The target is an LHH domain-containing protein from Pseudomonadota.

Target sequence: MSGIDGFQKHHIIPQQLKNHALLKEAGMNIHSIKNVIYLPRSADAHPTRTIHRGSHPKYTNSIEKKMDNLLKIGQNNNWTQTEYKDALRELIRSERANLRSGKTILNKNSIRTKGC

Starting binder sequence: NMTKEDLREKLEEVKERVKKGVKTREEAQEVMGMVENLADLGLDLEAILDTLRFVIKKLKKNHPKKFAEEIEFMEEYEEELKERIAQ

The two are predicted to dock like this:
């Protein structure tokens, strides 16, 4: 069996950002299990998680801005690779929690709709 | 509207998938994703923990170096589950 039925593999740091300098400073592979979460394609597949349906350019831009900010902070404070890695892991952990709880909306086509 | 019995059935599906052999890192990540998705339903964290331990044991036995990163992530998640159960 390939994949998880009803779910979409989602890179928390989107693949569009694979060449961002923060990833290089942290030494992180974008395909790391830490950066992968499976999100339902519809409300029927999971009751609470963020729905993944279609492209998410606004989400990607939001992540990029956060990564730009961390890179700037790291440069201003002369961070080591370990400090970059810890900061990046914290960003990913925070975004994972938001996606697990449904707090993050990936795009307007992915809003949970109640029948009432 | 999933029951605890429905959860146990899904967890058996996870165990059977692992018993058939996890060959790629992508498959190991899918197995972890299944466990994490079921855990977020909040129905029976003890059953989730038992299943996760089974998965970790199988990966360590068969391909510990190949899946080192995945095993590390799963062990971190195991500690999170233990803390939630202990609350």
């Amino acid at each position: 069996m390939s994949g998880i039925d009803g779910f979409q593999k989602h890179h928390i740091i989107p693949q569009q950002l694979k060449n961002h300098a923060l990833l290089k400073e942290a030494g992180m592979n974008i395909h790391s299990i830490k950066n992968v979460i499976y999100l339902p394609r519809s409300a029927d597949a999971h009751p609470t998680r963020t729905i993944h349906r279609g492209s998410h350019p606004k989400y990607t831009n939001s992540i990029e801005k956060k990564m730009d900010n961390l890179l700037k902070i790291g440069q201003n404070n002369n961070w080591t690779q370990t400090e970059y890695k810890d900061a990046l892991r914290e960003l990913i952990r925070s975004e994972r929690a938001n996606l697990r709880s449904g707090k993050t909306i990936l795009n307007k086509n992915s809003i949970r709709t109640k029948g009432c | 509207n999933m029951t605890k019995e429905d959860l146990r059935e899904k967890l058996e599906e996870v165990k059977e998938r692992v018993k058939k052999g996890v060959k790629t890192r992508e498959e190991a990540q899918e197995v972890m994703g299944m466990v994490e998705n079921l855990a977020d339903l909040g129905l029976d964290l003890e059953a989730i923990l038992d299943t996760l331990r089974f998965v970790i044991k199988k990966l360590k036995k068969n391909h510990p170096k190949k899946f080192a990163e995945e095993i590390e992530f799963m062990e971190e998640y195991e500690e999170e589950l233990k803390e939630r159960i202990a609350q």

All structures and outcomes here are computed, so each change in binding is a prediction rather than a measurement.

## Variant 1: E36L

Q: The starting binder is the first reference, the best design so far. What happens when E36L puts leucine in place of a glutamate on its helix 2?

A: The variant is a far poorer predicted binder and is set aside. E36 forms salt bridges with the target's R49, R96 and R100, whereas leucine only grazes R49. A hydrocarbon side chain cannot offset this cluster of positive charge, which probably explains the loss.

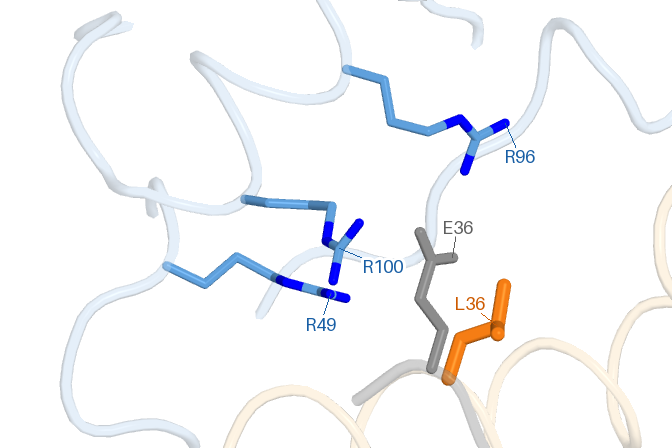
E36L is shown with the old side chain in gray, the new one in orange and target residues R49, R96 and R100 in blue. Each close-up shows one of several predicted models, with close polar atoms joined by dashes; only those that persist from model to model count as bonds in the text.

## Variant 2: N37T

Q: How does N37T, one position along the helix, fare?

A: It ranks higher and becomes the reference. Threonine keeps the contact with target F7 and the backbone hydrogen bond to target H46, and rests against target R49 where asparagine hydrogen-bonds to it. Binder E30 gains contact with target S2, but binder E36 loses its salt bridge to target R100. These mixed changes leave the gain without a clear cause.

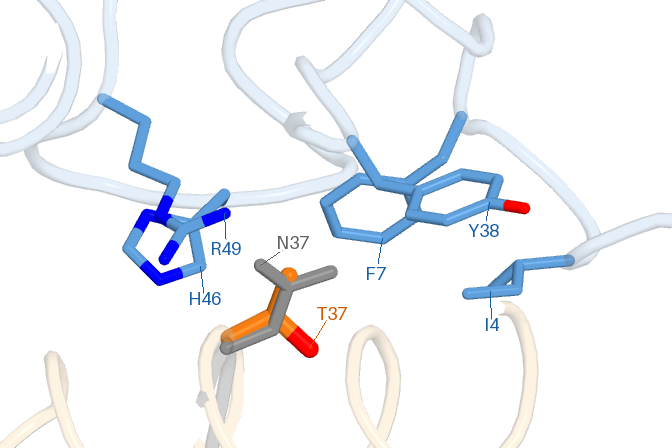
N37T is shown with target residues I4, F7, Y38, H46 and R49.

## Variant 3: M34Y

Q: What does M34Y, an aromatic ring for a flexible methionine on helix 2, do?

A: Predicted binding stays about level, and M34 remains. Either side chain lies against target I4, so the ring finds no new partner. Binder Q29 loses its hydrogen bond to the backbone of target H31, with no evident net cost.

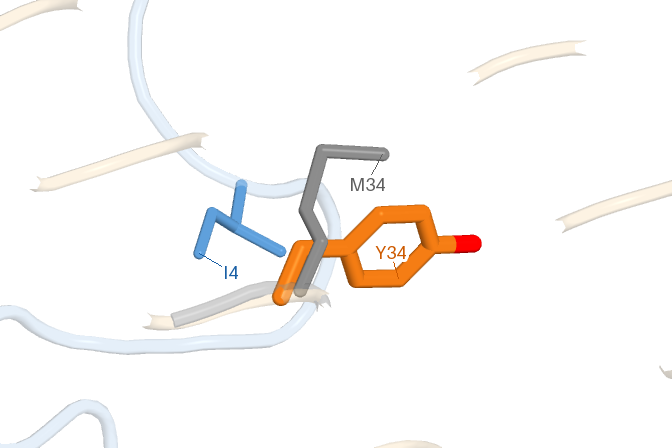
M34Y is shown beside target I4.

## Variant 4: R17Y

Q: On helix 1, how does R17Y compare with the reference?

A: It is expected to hurt, so R17 stays. Arginine only skims target G3, while tyrosine contacts target M1 and hydrogen-bonds to its backbone. Binder E36 regains its bridge to target R100, but binder E30 loses its packing against target S2 and G3. Chain ends are often mobile, so a hold on M1 may be poor compensation.

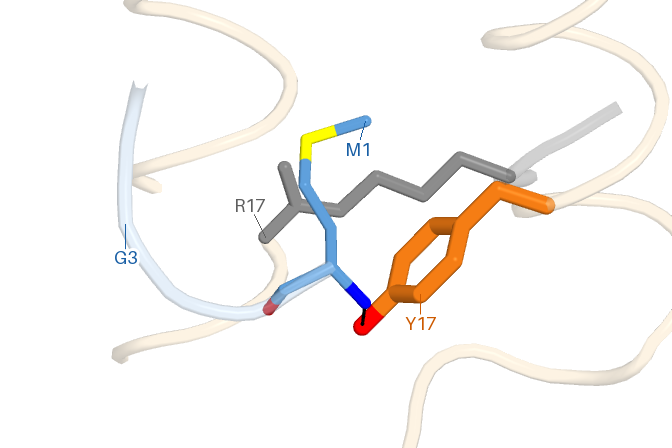
R17Y is shown with target M1 and G3.

## Variant 5: E30D

Q: E30D shortens an acidic side chain on helix 2. What follows?

A: The variant ranks about the same and is not carried forward. Aspartate keeps the hydrogen bond to the backbone of target G3, gives up contact with target S2 and adds hydrogen bonding to target Y38. Either acid seems to suit this spot.

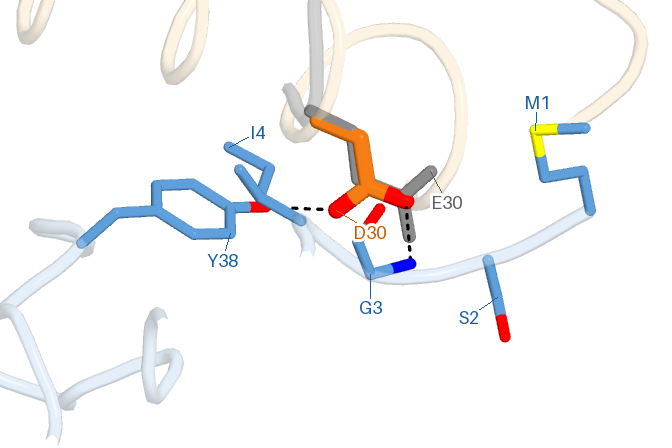
E30D is shown with target M1, S2, G3, I4 and Y38.

## Variant 6: E36Q

Q: What is the effect of E36Q, which keeps glutamate's shape but removes its charge?

A: It is predicted to weaken binding greatly, and E36 stays. The reference's salt bridge to target R96 dwindles to a glancing contact, and binder T37 loses its links to target H46 and R49. Because glutamine is polar and nearly the same size, charge is the likely requirement.

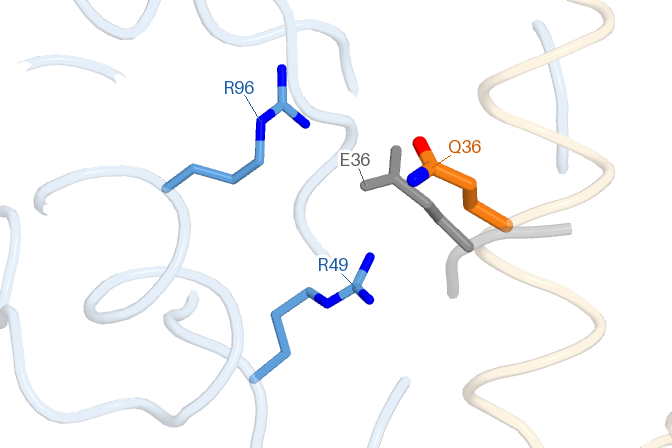
E36Q is shown with target R49 and R96.

## Variant 7: E36W

Q: How does a large aromatic side chain, E36W, do in the same place?

A: It ranks far lower and is dropped. Tryptophan lies against target R96 and R100, but the salt bridge to R96 is gone, as is the one from binder E80 to R100. Rings can stack favorably with arginine, yet here that apparently cannot replace an opposite charge.

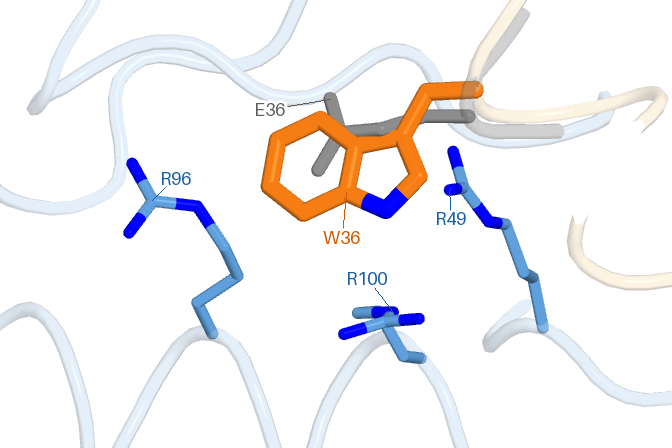
E36W is shown with target R49, R96 and R100.

## Variant 8: F73V

Q: On helix 4, what comes of F73V, a smaller hydrophobic residue?

A: The variant is expected to be a weaker binder, so F73 remains. Phenylalanine spans target I33, K34 and R96, while valine keeps I33 and K34 but falls short of R96. Binder E69 also loses its packing against target S32. The ring's reach probably matters.

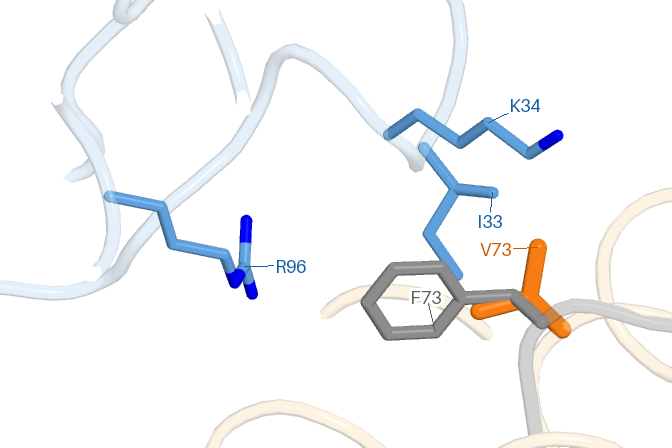
F73V is shown with target I33, K34 and R96.

## Variant 9: E26A

Q: What happens when E26A trims a helix 2 side chain to a methyl group?

A: Predicted binding is essentially unchanged, and the reference stands. Both glutamate and alanine merely brush target Y38, so there seems to be little to lose.

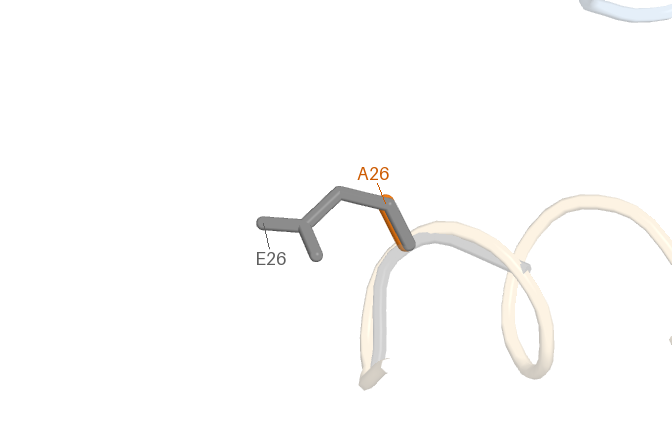
E26A is shown with no target residue close enough to draw.

## Variant 10: E69D

Q: How does E69D, a shorter acid on helix 4, compare?

A: It ranks about level, and E69 stays. Glutamate hydrogen-bonds to target S32 and contacts target I33, while aspartate only just reaches target I33 and K34. That hydrogen bond appears to be worth little, perhaps because water can satisfy the same groups.

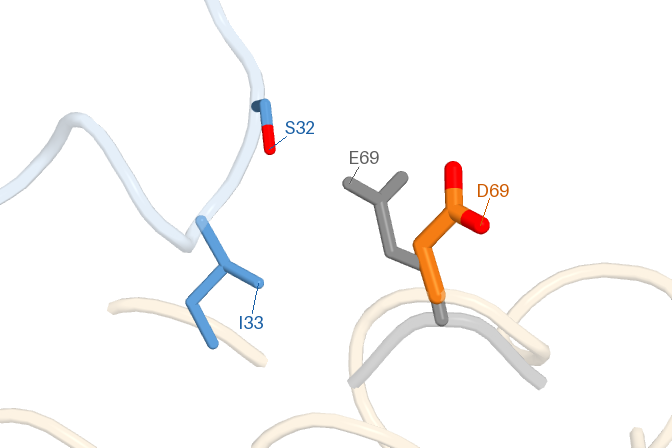
E69D is shown with target S32 and I33.

## Variant 11: F73Y

Q: F73Y adds a hydroxyl to the ring on helix 4. What is the result?

A: This is a far poorer predicted binder, and F73 is kept. Tyrosine retains the contacts with target I33, K34 and R96 and even adds a hydrogen bond to R96, so the contacts do not explain the result. The hydroxyl may be costly to accommodate or to strip of water.

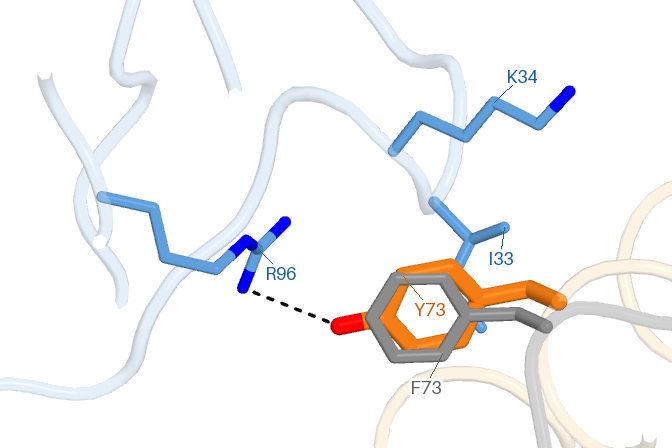
F73Y is shown with target I33, K34 and R96.

## Variant 12: M32Y

Q: What does M32Y, another methionine-to-tyrosine substitution on helix 2, do?

A: It is predicted to strengthen binding, making M32Y+N37T the reference. Both side chains sit against target I33. Binder E36 now lies against target R49 and R100 and gains a backbone hydrogen bond to R49, although binder E80 loses its bridge to R100. The ring may help by settling helix 2 against the arginines.

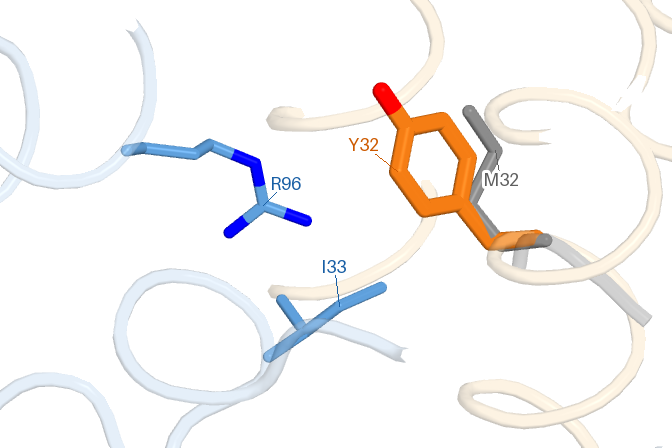
M32Y is shown with target I33 and R96.

## Variant 13: D40Q

Q: Further along helix 2, how does D40Q, a longer amide for an acid, fare?

A: It ranks lower, so D40 stays. Aspartate forms salt bridges with target R49 and R100. Glutamine instead hydrogen-bonds to the target's T48, R49 and R100 backbone, while binder E36 loses its bridge to target R96. Neutral hydrogen bonds seem a poor trade for charge pairing in this patch.

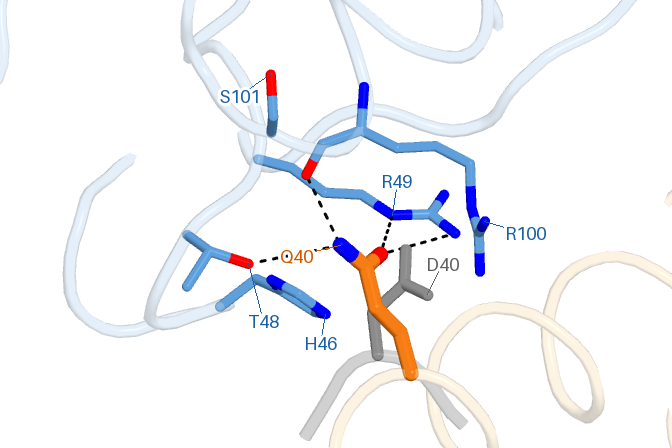
D40Q is shown with target H46, T48, R49, R100 and S101.

## Variant 14: F73S

Q: What happens with F73S, which makes this helix 4 position small and polar?

A: The substitution is expected to hurt and is not kept. Serine hydrogen-bonds to target K34 but gives up the ring's packing across target I33, K34 and R96. Binder E76 and E80 gain salt bridges to target K34 and R100 respectively, apparently too little to cover the lost nonpolar contact.

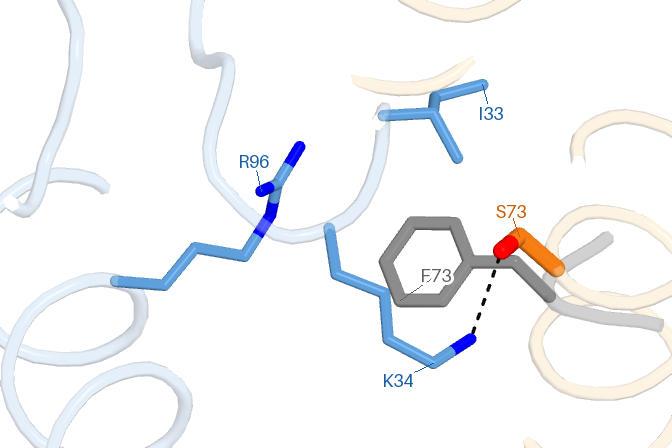
F73S is shown with target I33, K34 and R96.

## Variant 15: E13K

Q: E13K reverses a charge on helix 1. How does it rank?

A: It ranks about the same, and the reference is unchanged. Neither residue makes a lasting contact with the target, which suggests that charge matters mainly where it meets a partner.

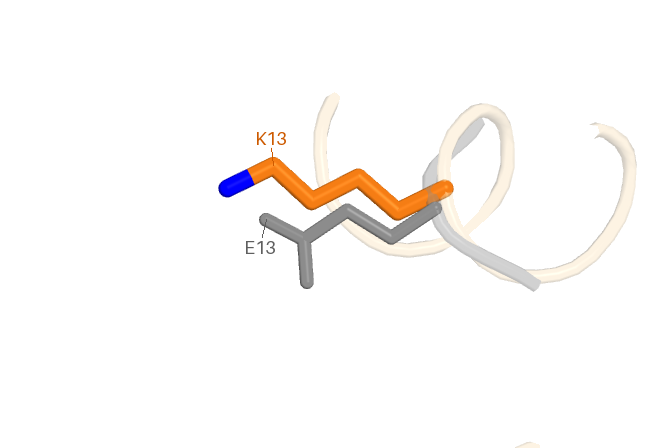
E13K is shown with no target residue near enough to draw.

## Variant 16: T37N

Q: With Y32 now in the binder, what does restoring asparagine through T37N do?

A: The variant is a comparable predicted binder, and T37 stays. Asparagine keeps the contacts with target F7, H46 and R49 and adds a hydrogen bond to R49. Threonine's earlier advantage does not show here, so it may depend on the surrounding sequence.

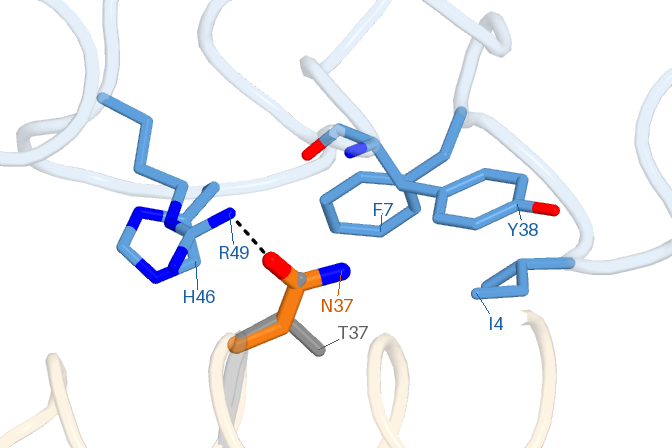
T37N is shown with target I4, F7, Y38, H46 and R49.

## Variant 17: Y32W

Q: How does Y32W, a larger ring system on helix 2, compare?

A: It is expected to be a weaker binder, so Y32 remains. Tryptophan still meets target I33, but binder E36 loses its backbone hydrogen bond to target R49, and binder Y77 its hydrogen bond to target R100. Binder E80 regains its bridge to R100. The extra bulk may shift how the helices sit.

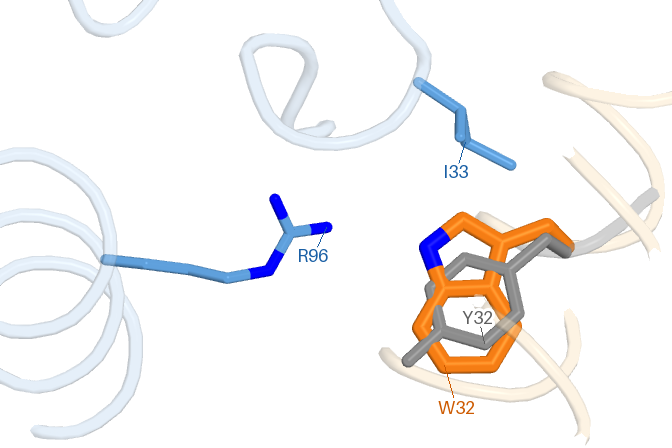
Y32W is shown with target I33 and R96.

## Variant 18: E36I

Q: What comes of E36I, a branched hydrophobic residue on helix 2?

A: It ranks far lower and is discarded. In this reference, E36 pairs with target R49, R96 and R100. With isoleucine the binder cannot be placed reliably, so no new contacts can be described, but the outcome fits a need for negative charge.

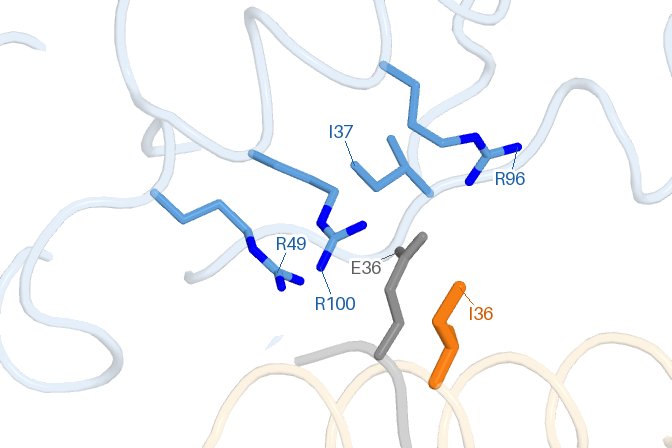
E36I is shown with target I37, R49, R96 and R100.

## Variant 19: F73V

Q: How does F73V fare now that the binder carries Y32?

A: It is again predicted to weaken binding, and F73 stays. Valine touches target I33 and K34 but misses R96, and hydrogen bonds from binder E36 to target R49 and binder Y77 to target R100 disappear. Y32 apparently cannot cover for the missing ring.

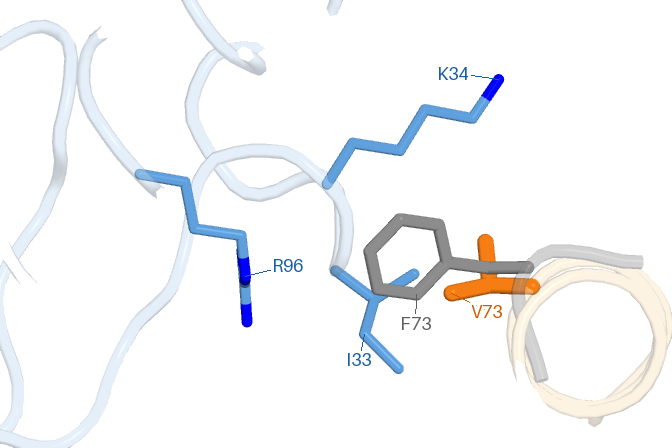
F73V is shown with target I33, K34 and R96.

## The design and its interface

The best design overall is M32Y+N37T, a far better predicted binder than the start, with a confidently modelled interface.

Final binder sequence: NMTKEDLREKLEEVKERVKKGVKTREEAQEVYGMVETLADLGLDLEAILDTLRFVIKKLKKNHPKKFAEEIEFMEEYEEELKERIAQ

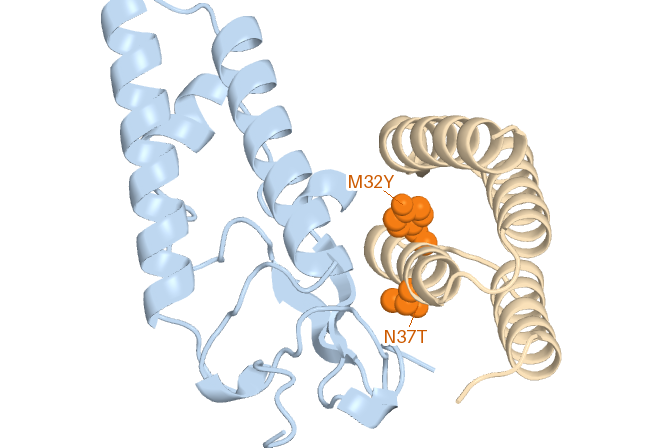
The final complex is shown with the target in pale blue, the binder in pale orange and the side chains changed by M32Y+N37T as orange spheres.

Above all, the predictions favor negative charge facing the target's R49, R96 and R100, supplied by binder E36 and D40. Every neutral replacement tried at position 36 ranks far lower, whether aliphatic, aromatic or polar, and glutamine at position 40 ranks lower too.

Around target I33, they favor particular aromatic residues. Binder position 32 does better with tyrosine than with methionine or tryptophan. Position 73 does best with phenylalanine, which also reaches target K34 and R96; valine, serine and especially tyrosine are to be avoided there.

At binder position 37, beside target F7, H46 and R49, threonine is favored, though asparagine does about as well once Y32 is present. Tyrosine at binder position 17 is expected to hurt, while the substitutions tried at 13, 26, 30, 34 and 69 make little predicted difference. Added hydrogen bonds alone are a poor guide here, since the predictions favor keeping the charge pairing and fitting the rings.